# Side-chain swaps in a nanobody against a streptococcal leucine-rich repeat protein

The target was a leucine-rich repeat protein from Streptococcus anginosus, possibly a single domain of it. The site ran across neighbouring strands and their flanking loops, mixing small and hydrophobic side chains with charged ones.

Target sequence: MPNIEVLGIGFTKIKDIRPLAQLKNLESLNLDYNEISDISALSNLSNLQAVSLEHNQLQDVSALAQKAHLTRLFLSNNPNLDINSLKTLALAELTVNESNIQNLNFLKNNPALTSITMSGNRLTSLAGIEAAKNLTSFTAA

Starting nanobody: QLQLVESGGGLVQAGGSMRLSCAASRNIRKFDVGWHRQAPGKQRELVAKIRFFQPIYADSVKGRFTISRDNTKNTVYLQMNSLKVEDTAVYYCAAERIATGELYWGQGTQVTVSS

Co-folded model of the target and the binder:
């Protein structure tokens, strides 16, 4: 199945996604509701456009960095997420609810962002929102 | 451009079943697909969707409704069982391009559940 462009595997106990590194044509990937913490297998999947990893155990998401086509990312419910490890070129839409994010410092590392949903985090200030020069929608409740 | 045309609506007695169909004008493999509804005087609400091939249901229909899709026929289905008067609404097919979030709507089909 090396021609797979869209893949969804959710609501399992998967931890090891190393086999996905072979699926070079992946454009859209949903791995919600698993037990994933290590996503280094995604590092060389250069065609990814939309990725969902909600309800996992992510910390380091640097494997998603610098992807020229990644425009939509869903990371909600990763309580130990290091959002500052996210440094993208093309990401426009980010959803990252319920992930214990405390500040907006990550915005300067993600200049293409136009839409952010980050409800249920730990923000105490909007300091740093000025770095998001393309932002047209911001939701945090 | 994507066109969505719903069918299968109509009148049904409470406790009955009905299946809605939504024909898409082109391949929908790269789309999330779903059904929304709008009852008189209420806001449009999500009923069910297939998000990255994972079905998601509103609490009010969970266990009673089943969403499915047939990508070879470019068609989306909603099987509605154990219908209640509260399910009376216009039902809309929706498709969202996964990569961009661009959203397309059908014209809607009326479902009326009588007691």
């Amino acid at each position: 199945m090396p021609n797979i462009e869209v893949l969804g595997i959710g609501f399992t106990k998967i931890k090891d996604i190393r086999p996905l590194a072979q699926l070079k044509n992946l454009e859209s990937l949903n791995l919600d509701y698993n037990e994933i913490s290590d996503i280094s297998a995604l590092s060389n999947l250069s065609n990814l456009q939309a990725v969902s990893l909600e309800h996992n155990q992510l910390q380091d998401v640097s494997a998603l960095a610098q992807k020229a086509h990644l425009t939509r990312l869903f990371l909600s419910n990763n309580p130990n997420l290091d959002i500052n490890s996210l440094k993208t070129l093309a990401l426009a839409e980010l959803t990252v609810n319920e992930s214990n994010i405390q500040n907006l410092n990550f915005l300067k590392n993600n200049p293409a962002l136009t839409s952010i949903t980050m409800s249920g985090n730990r923000l105490t200030s909007l300091a740093g929102i000025e770095a998001a020069k393309n932002l047209t929608s911001f939701t945090a409740a | 451009q994507l066109q969505l045309v719903e069918s299968g609506g109509g009148l049904v007695q409470a406790g009955g079943s009905m299946r809605l169909s939504c024909a898409a004008s082109r391949n929908i493999r790269k789309f999330d697909v779903g059904w929304h509804r709008q009852a008189p005087g209420k806001q449009r609400e999500l009923v069910a969707k297939i998000r990255f091939f994972q079905p998601i249901y509103a609490d009010s229909v969970k266990g009673r409704f089943t969403i499915s899709r047939d990508n070879t026929k470019n068609t989306v289905y909603l099987q509605m069982n154990s219908l209640k008067v509260e399910d009376t609404a216009v039902y809309y097919c929706a498709a969202e391009r996964i990569a961009t979030g661009e959203l397309y709507w059908g014209q809607g089909t009326q479902v009326t559940v009588s007691s």

Nothing here was measured: the structures were computed, and every binding outcome was inferred from them. Residues are numbered sequentially along each chain, without an antibody numbering scheme.

At the start, binder K30 in CDR1 formed salt bridges with target E5 and E27. In CDR2, R51 paired with target D32, F52 lay against target S28, L29, N30 and A50, and F53 rested on target V6. In CDR3, E96 and I98 engaged target R72, while A99 met target Q49 and T71. Each candidate was made by swapping binder residues in the running best, initially this design, and was judged against it.

## I98->W

According to the structural model, I98->W greatly decreased binding. The isoleucine had made a backbone hydrogen bond to target R72, whereas the tryptophan variant could not be placed reliably. The indole may have lacked room in these surroundings, and the swap was dropped.

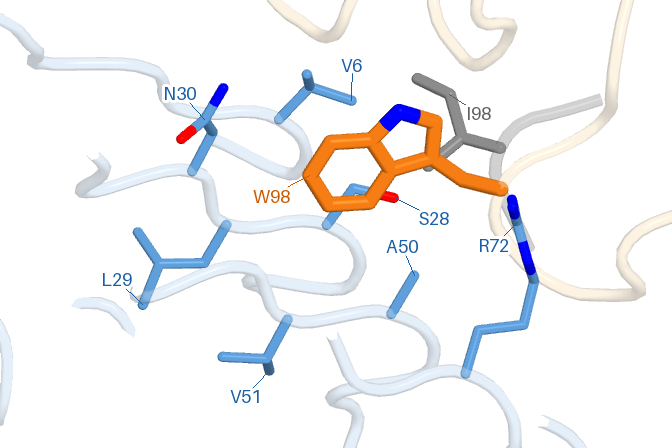
The I98->W swap, with the old side chain in gray, the new one in orange, and target residues including V6, S28 and R72 in blue. Throughout, dashed lines are the polar contacts of just the one model drawn; only those that persist from model to model count as bonds in the text.

## G101->S

G101->S appeared detrimental to predicted binding. The CDR3 glycine had only grazed target R72, and serine formed a hydrogen bond to it. Binder F53 also reached target G8, but binder R51 lost its hydrogen bond to target S52. The local gain may have come at the expense of fit elsewhere, and glycine stayed.

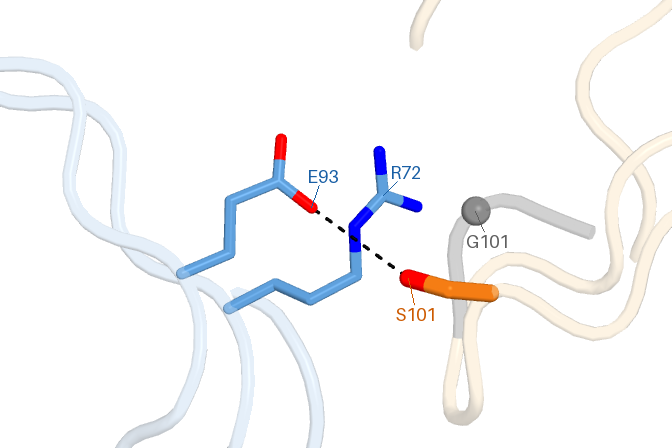
G101->S beside target R72 and E93.

## R51->Y and A99->Y

The predicted change for R51->Y with A99->Y was a large decrease in binding. Besides pairing with target D32, the arginine had hydrogen-bonded to target N30 and S52 and leaned on F74. The alanine had fitted against target Q49, with a backbone hydrogen bond to T71. The double tyrosine had no dependable pose and was discarded, and the effects of the two swaps could not be separated.

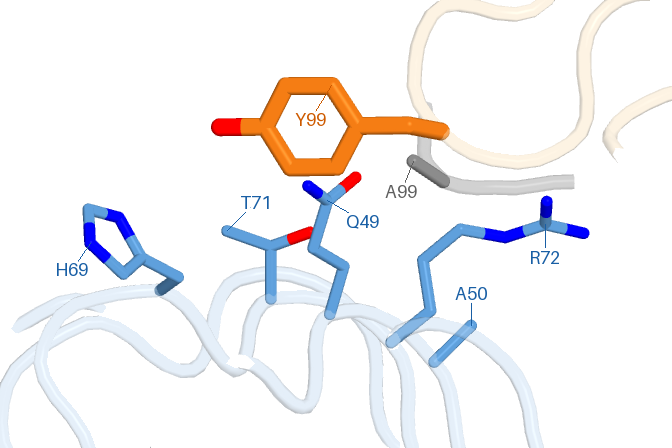
A99->Y near target Q49, T71 and R72.

## R29->T and R97->N

R29->T with R97->N left predicted binding about unchanged. In CDR1, threonine skimmed target V6 just as arginine had. In CDR3, asparagine turned a marginal contact with target R72 into a backbone hydrogen bond. With no clear net benefit, the pair was not kept.

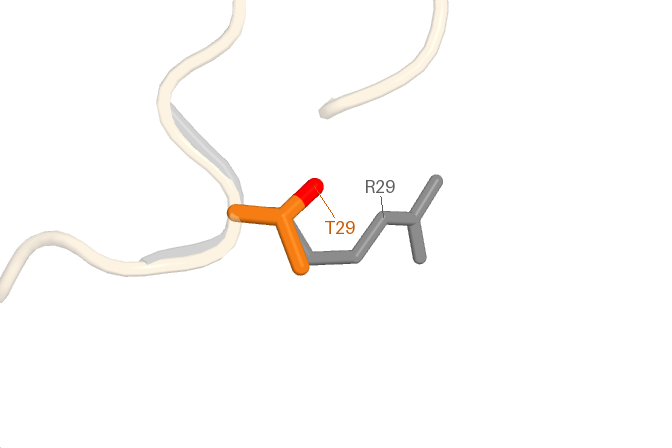
R29->T, with no target residue near enough to draw.

## G101->W

In the structural model, G101->W sharply decreased binding. Where glycine had sat at the edge of target R72, tryptophan left the complex without a convincing arrangement and was rejected. Since serine also did worse, this position may need glycine's small size or backbone freedom.

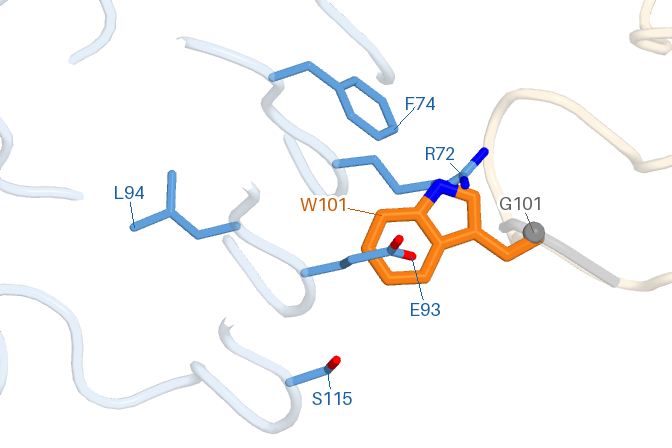
G101->W laid onto the earlier design's pose, near target R72, F74 and E93.

## R97->K

R97->K appeared inconsequential for predicted binding. Both side chains were positive and only brushed target R72, so the interface probably registered little difference. Arginine was retained.

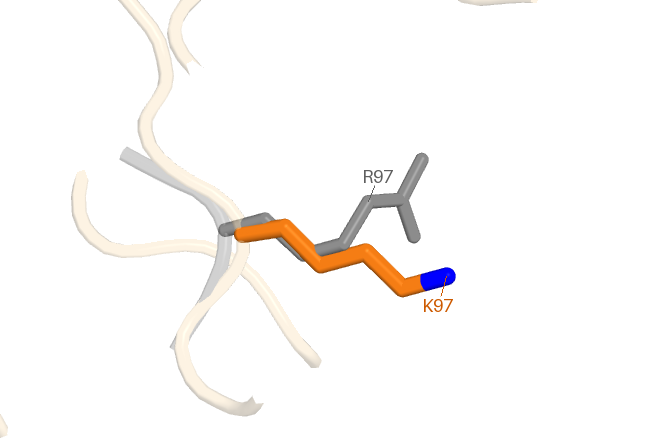
R97->K, with no target residue within drawing range.

## A99->F

The computed effect of A99->F was a steep fall in binding. Alanine's fit against target Q49 and T71 gave way to an uncertain pose, suggesting that an aromatic ring was too large where CDR3 approached so closely. The starting design remained the running best.

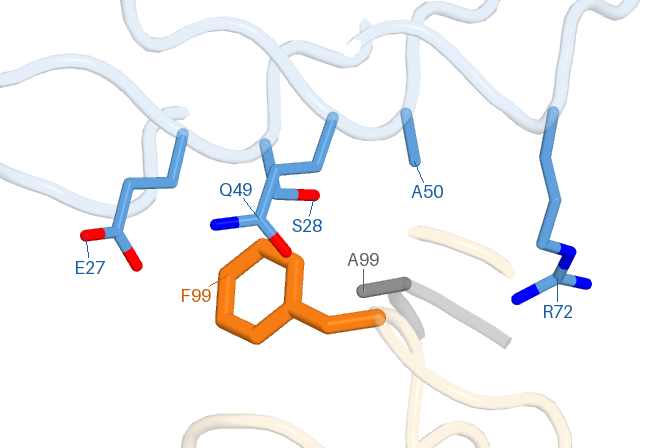
A99->F near target Q49, A50 and R72.

## T100->Q and G101->E

T100->Q with G101->E was predicted to weaken binding severely. Both original CDR3 residues had lightly touched target R72. Although glutamate might seem a natural partner for that arginine, no credible pose emerged to explain the result, and the pair was dropped.

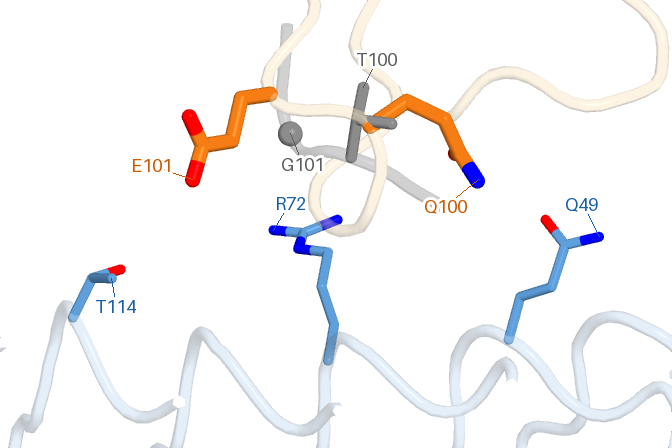
T100->Q and G101->E laid onto the earlier design's pose, near target Q49, R72 and T114.

## F53->G and I98->W

According to the model, F53->G with I98->W increased binding. Glycine gave up the phenylalanine's packing on target V6, while tryptophan spread over target V6, E27 and S28 and preserved the backbone hydrogen bond to R72. Binder F52 exchanged target L29 for S52 and F74, and binder Q54 gained a hydrogen bond to the backbone of target G10.

Tryptophan alone had fared very badly, so removing the phenyl ring plausibly made room for it near target V6. This candidate became the running best.

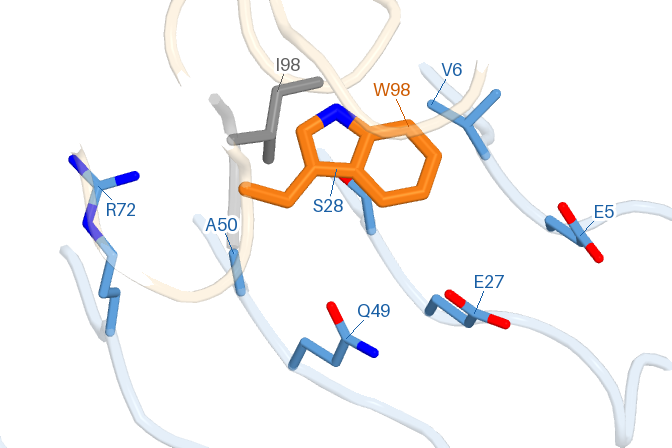
I98->W among target V6, E27, S28 and R72.

## R29->K and E96->W

R29->K with E96->W appeared highly detrimental to predicted binding. Binder R29 by now formed a salt bridge with target E5, which lysine maintained. Tryptophan, however, forfeited the glutamate's salt bridge to target R72 and found no lasting contact. That loss was the likelier cause, and the pair was rejected despite added packing of binder R51 on target F74.

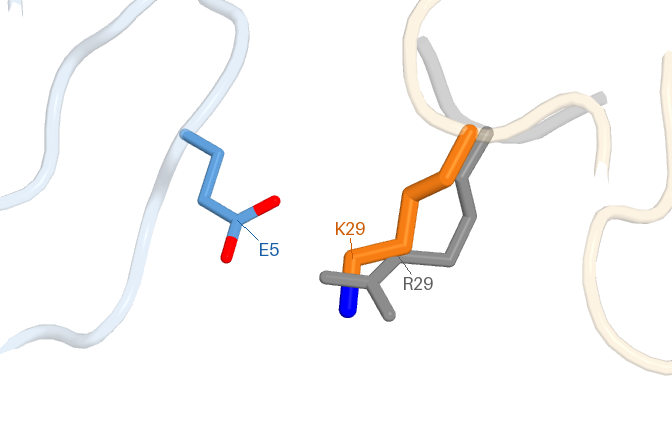
R29->K beside target E5.

## Q54->L

The predicted change for Q54->L was an increase in binding. The CDR2 glutamine had hydrogen-bonded to target G10 and rested on N30. Leucine instead covered target G8, I9, G10, F11 and N30, and binder W98 reached target E5, although binder F52 left target S28 and S52. Nonpolar cover apparently suited this glycine-rich patch better than a polar bond, and leucine was carried forward.

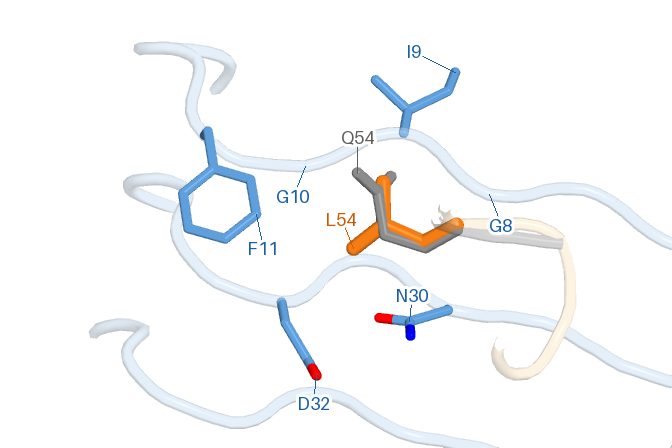
Q54->L against target G8, I9, G10, F11 and N30.

## W98->I and T100->S

W98->I with T100->S weakened modelled binding. Isoleucine still met target V6, S28 and R72 but no longer reached E5 or E27, while serine, like threonine, scarcely met target R72. Binder F52 gained contacts, including a backbone hydrogen bond with target G8, but binder L54 lost target G8 and I9. The broader indole probably filled the site better, and neither swap was kept.

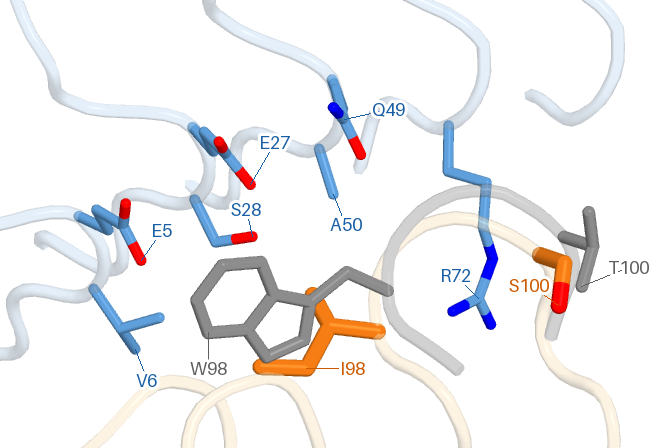
W98->I and T100->S near target E5, V6, E27 and R72.

## F52->N and E96->L

The model indicated that F52->N with E96->L greatly decreased binding. Asparagine hydrogen-bonded to target S28 and N30 but surrendered the ring's packing on target A50 and F74. Leucine could not pair with target R72, and binder K30 lost its bridge to target E27. New contacts, including a bridge from binder R51 to target E54, apparently fell short of compensating. Either swap could have been responsible, and both were dropped.

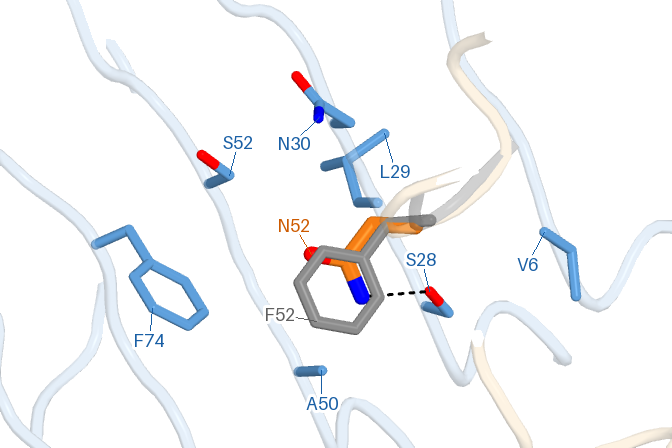
F52->N among target S28, N30, A50 and F74.

## R29->K

R29->K alone appeared to matter little for predicted binding. Lysine conserved the charge and the salt bridge to target E5, though binder W98 slipped off that residue. The swap was not kept, but its neutrality pointed further to E96->W as the harmful member of the earlier pair.

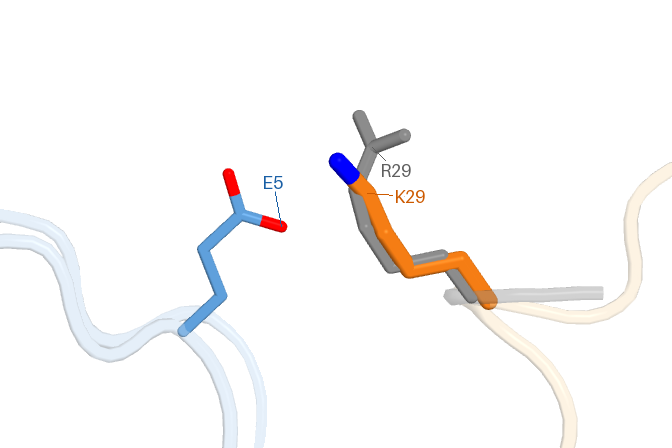
R29->K next to target E5.

## R29->K and D32->N

The computed effect of R29->K with D32->N, both in the binder's CDR1, was a rise in binding. Lysine now only grazed target E5, and neither aspartate nor asparagine at binder position 32 held a steady contact. Since lysine alone had been neutral, D32->N seemed to make the difference. The contacts did not explain why, though removing a negative charge may have eased the approach to an acidic surface. Both swaps were kept.

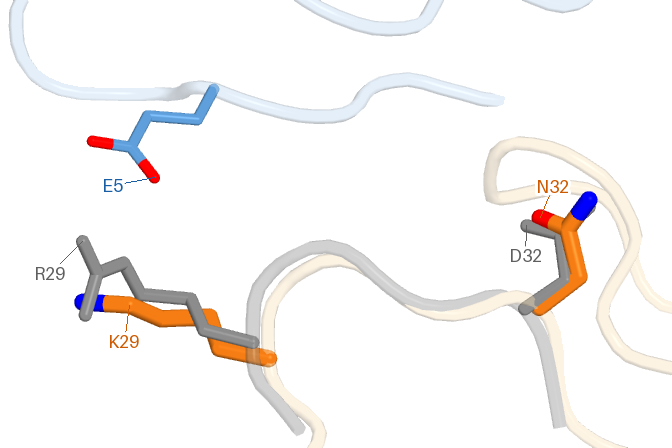
Binder swaps R29->K and D32->N, shown with target E5.

## A99->D and G101->R

A99->D with G101->R greatly weakened predicted binding. Aspartate lost the alanine's packing on target Q49 and its backbone hydrogen bond to T71, and found no stable partner. Arginine formed a salt bridge with target E93 but pressed its positive charge against target R72, which lost both its salt bridge with binder E96 and a backbone hydrogen bond with binder R97. The added charge and bulk may have unsettled CDR3, though neither swap was tested alone. The pair was dropped.

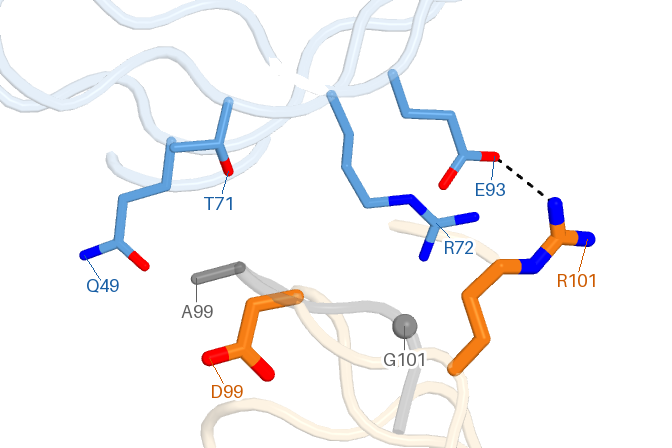
A99->D and G101->R near target Q49, T71, R72 and E93.

## The resulting design and the target's preferences

The overall best carried R29->K, D32->N, F53->G, Q54->L and I98->W. It was predicted to bind far better than the start, with a confidently modelled interface.

Final sequence: QLQLVESGGGLVQAGGSMRLSCAASRNIKKFNVGWHRQAPGKQRELVAKIRFGLPIYADSVKGRFTISRDNTKNTVYLQMNSLKVEDTAVYYCAAERWATGELYWGQGTQVTVSS

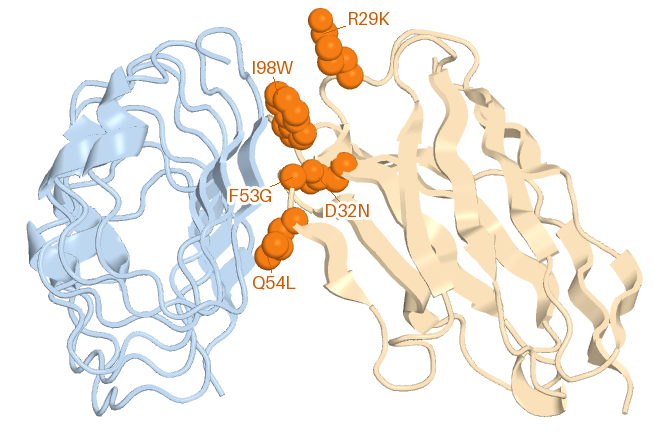
The whole final complex, with the target in pale blue, the binder in pale orange and the side chains that differ from the start as orange spheres.

The predictions favored broad hydrophobic packing framed by complementary charges. The packing came from an aromatic binder F52 over target N30, A50 and F74, an aliphatic binder L54 along target G8 to F11, and binder W98 around target V6, paired with glycine at binder position 53. The charges came from binder K30, R51 and E96, facing target E27, D32 and R72 respectively.

They also favored a compact CDR3 tip, with alanine at 99, glycine at 101 and backbone hydrogen bonds to target T71 and R72, along with neutral asparagine at binder position 32. Binder positions 29 and 97 were tolerant. The models argued against bulk at binder 99 or 101, against combining binder F53 with W98, and, less directly, against crowding target R72 with positive charge or giving up the binder's R51, F52 or E96.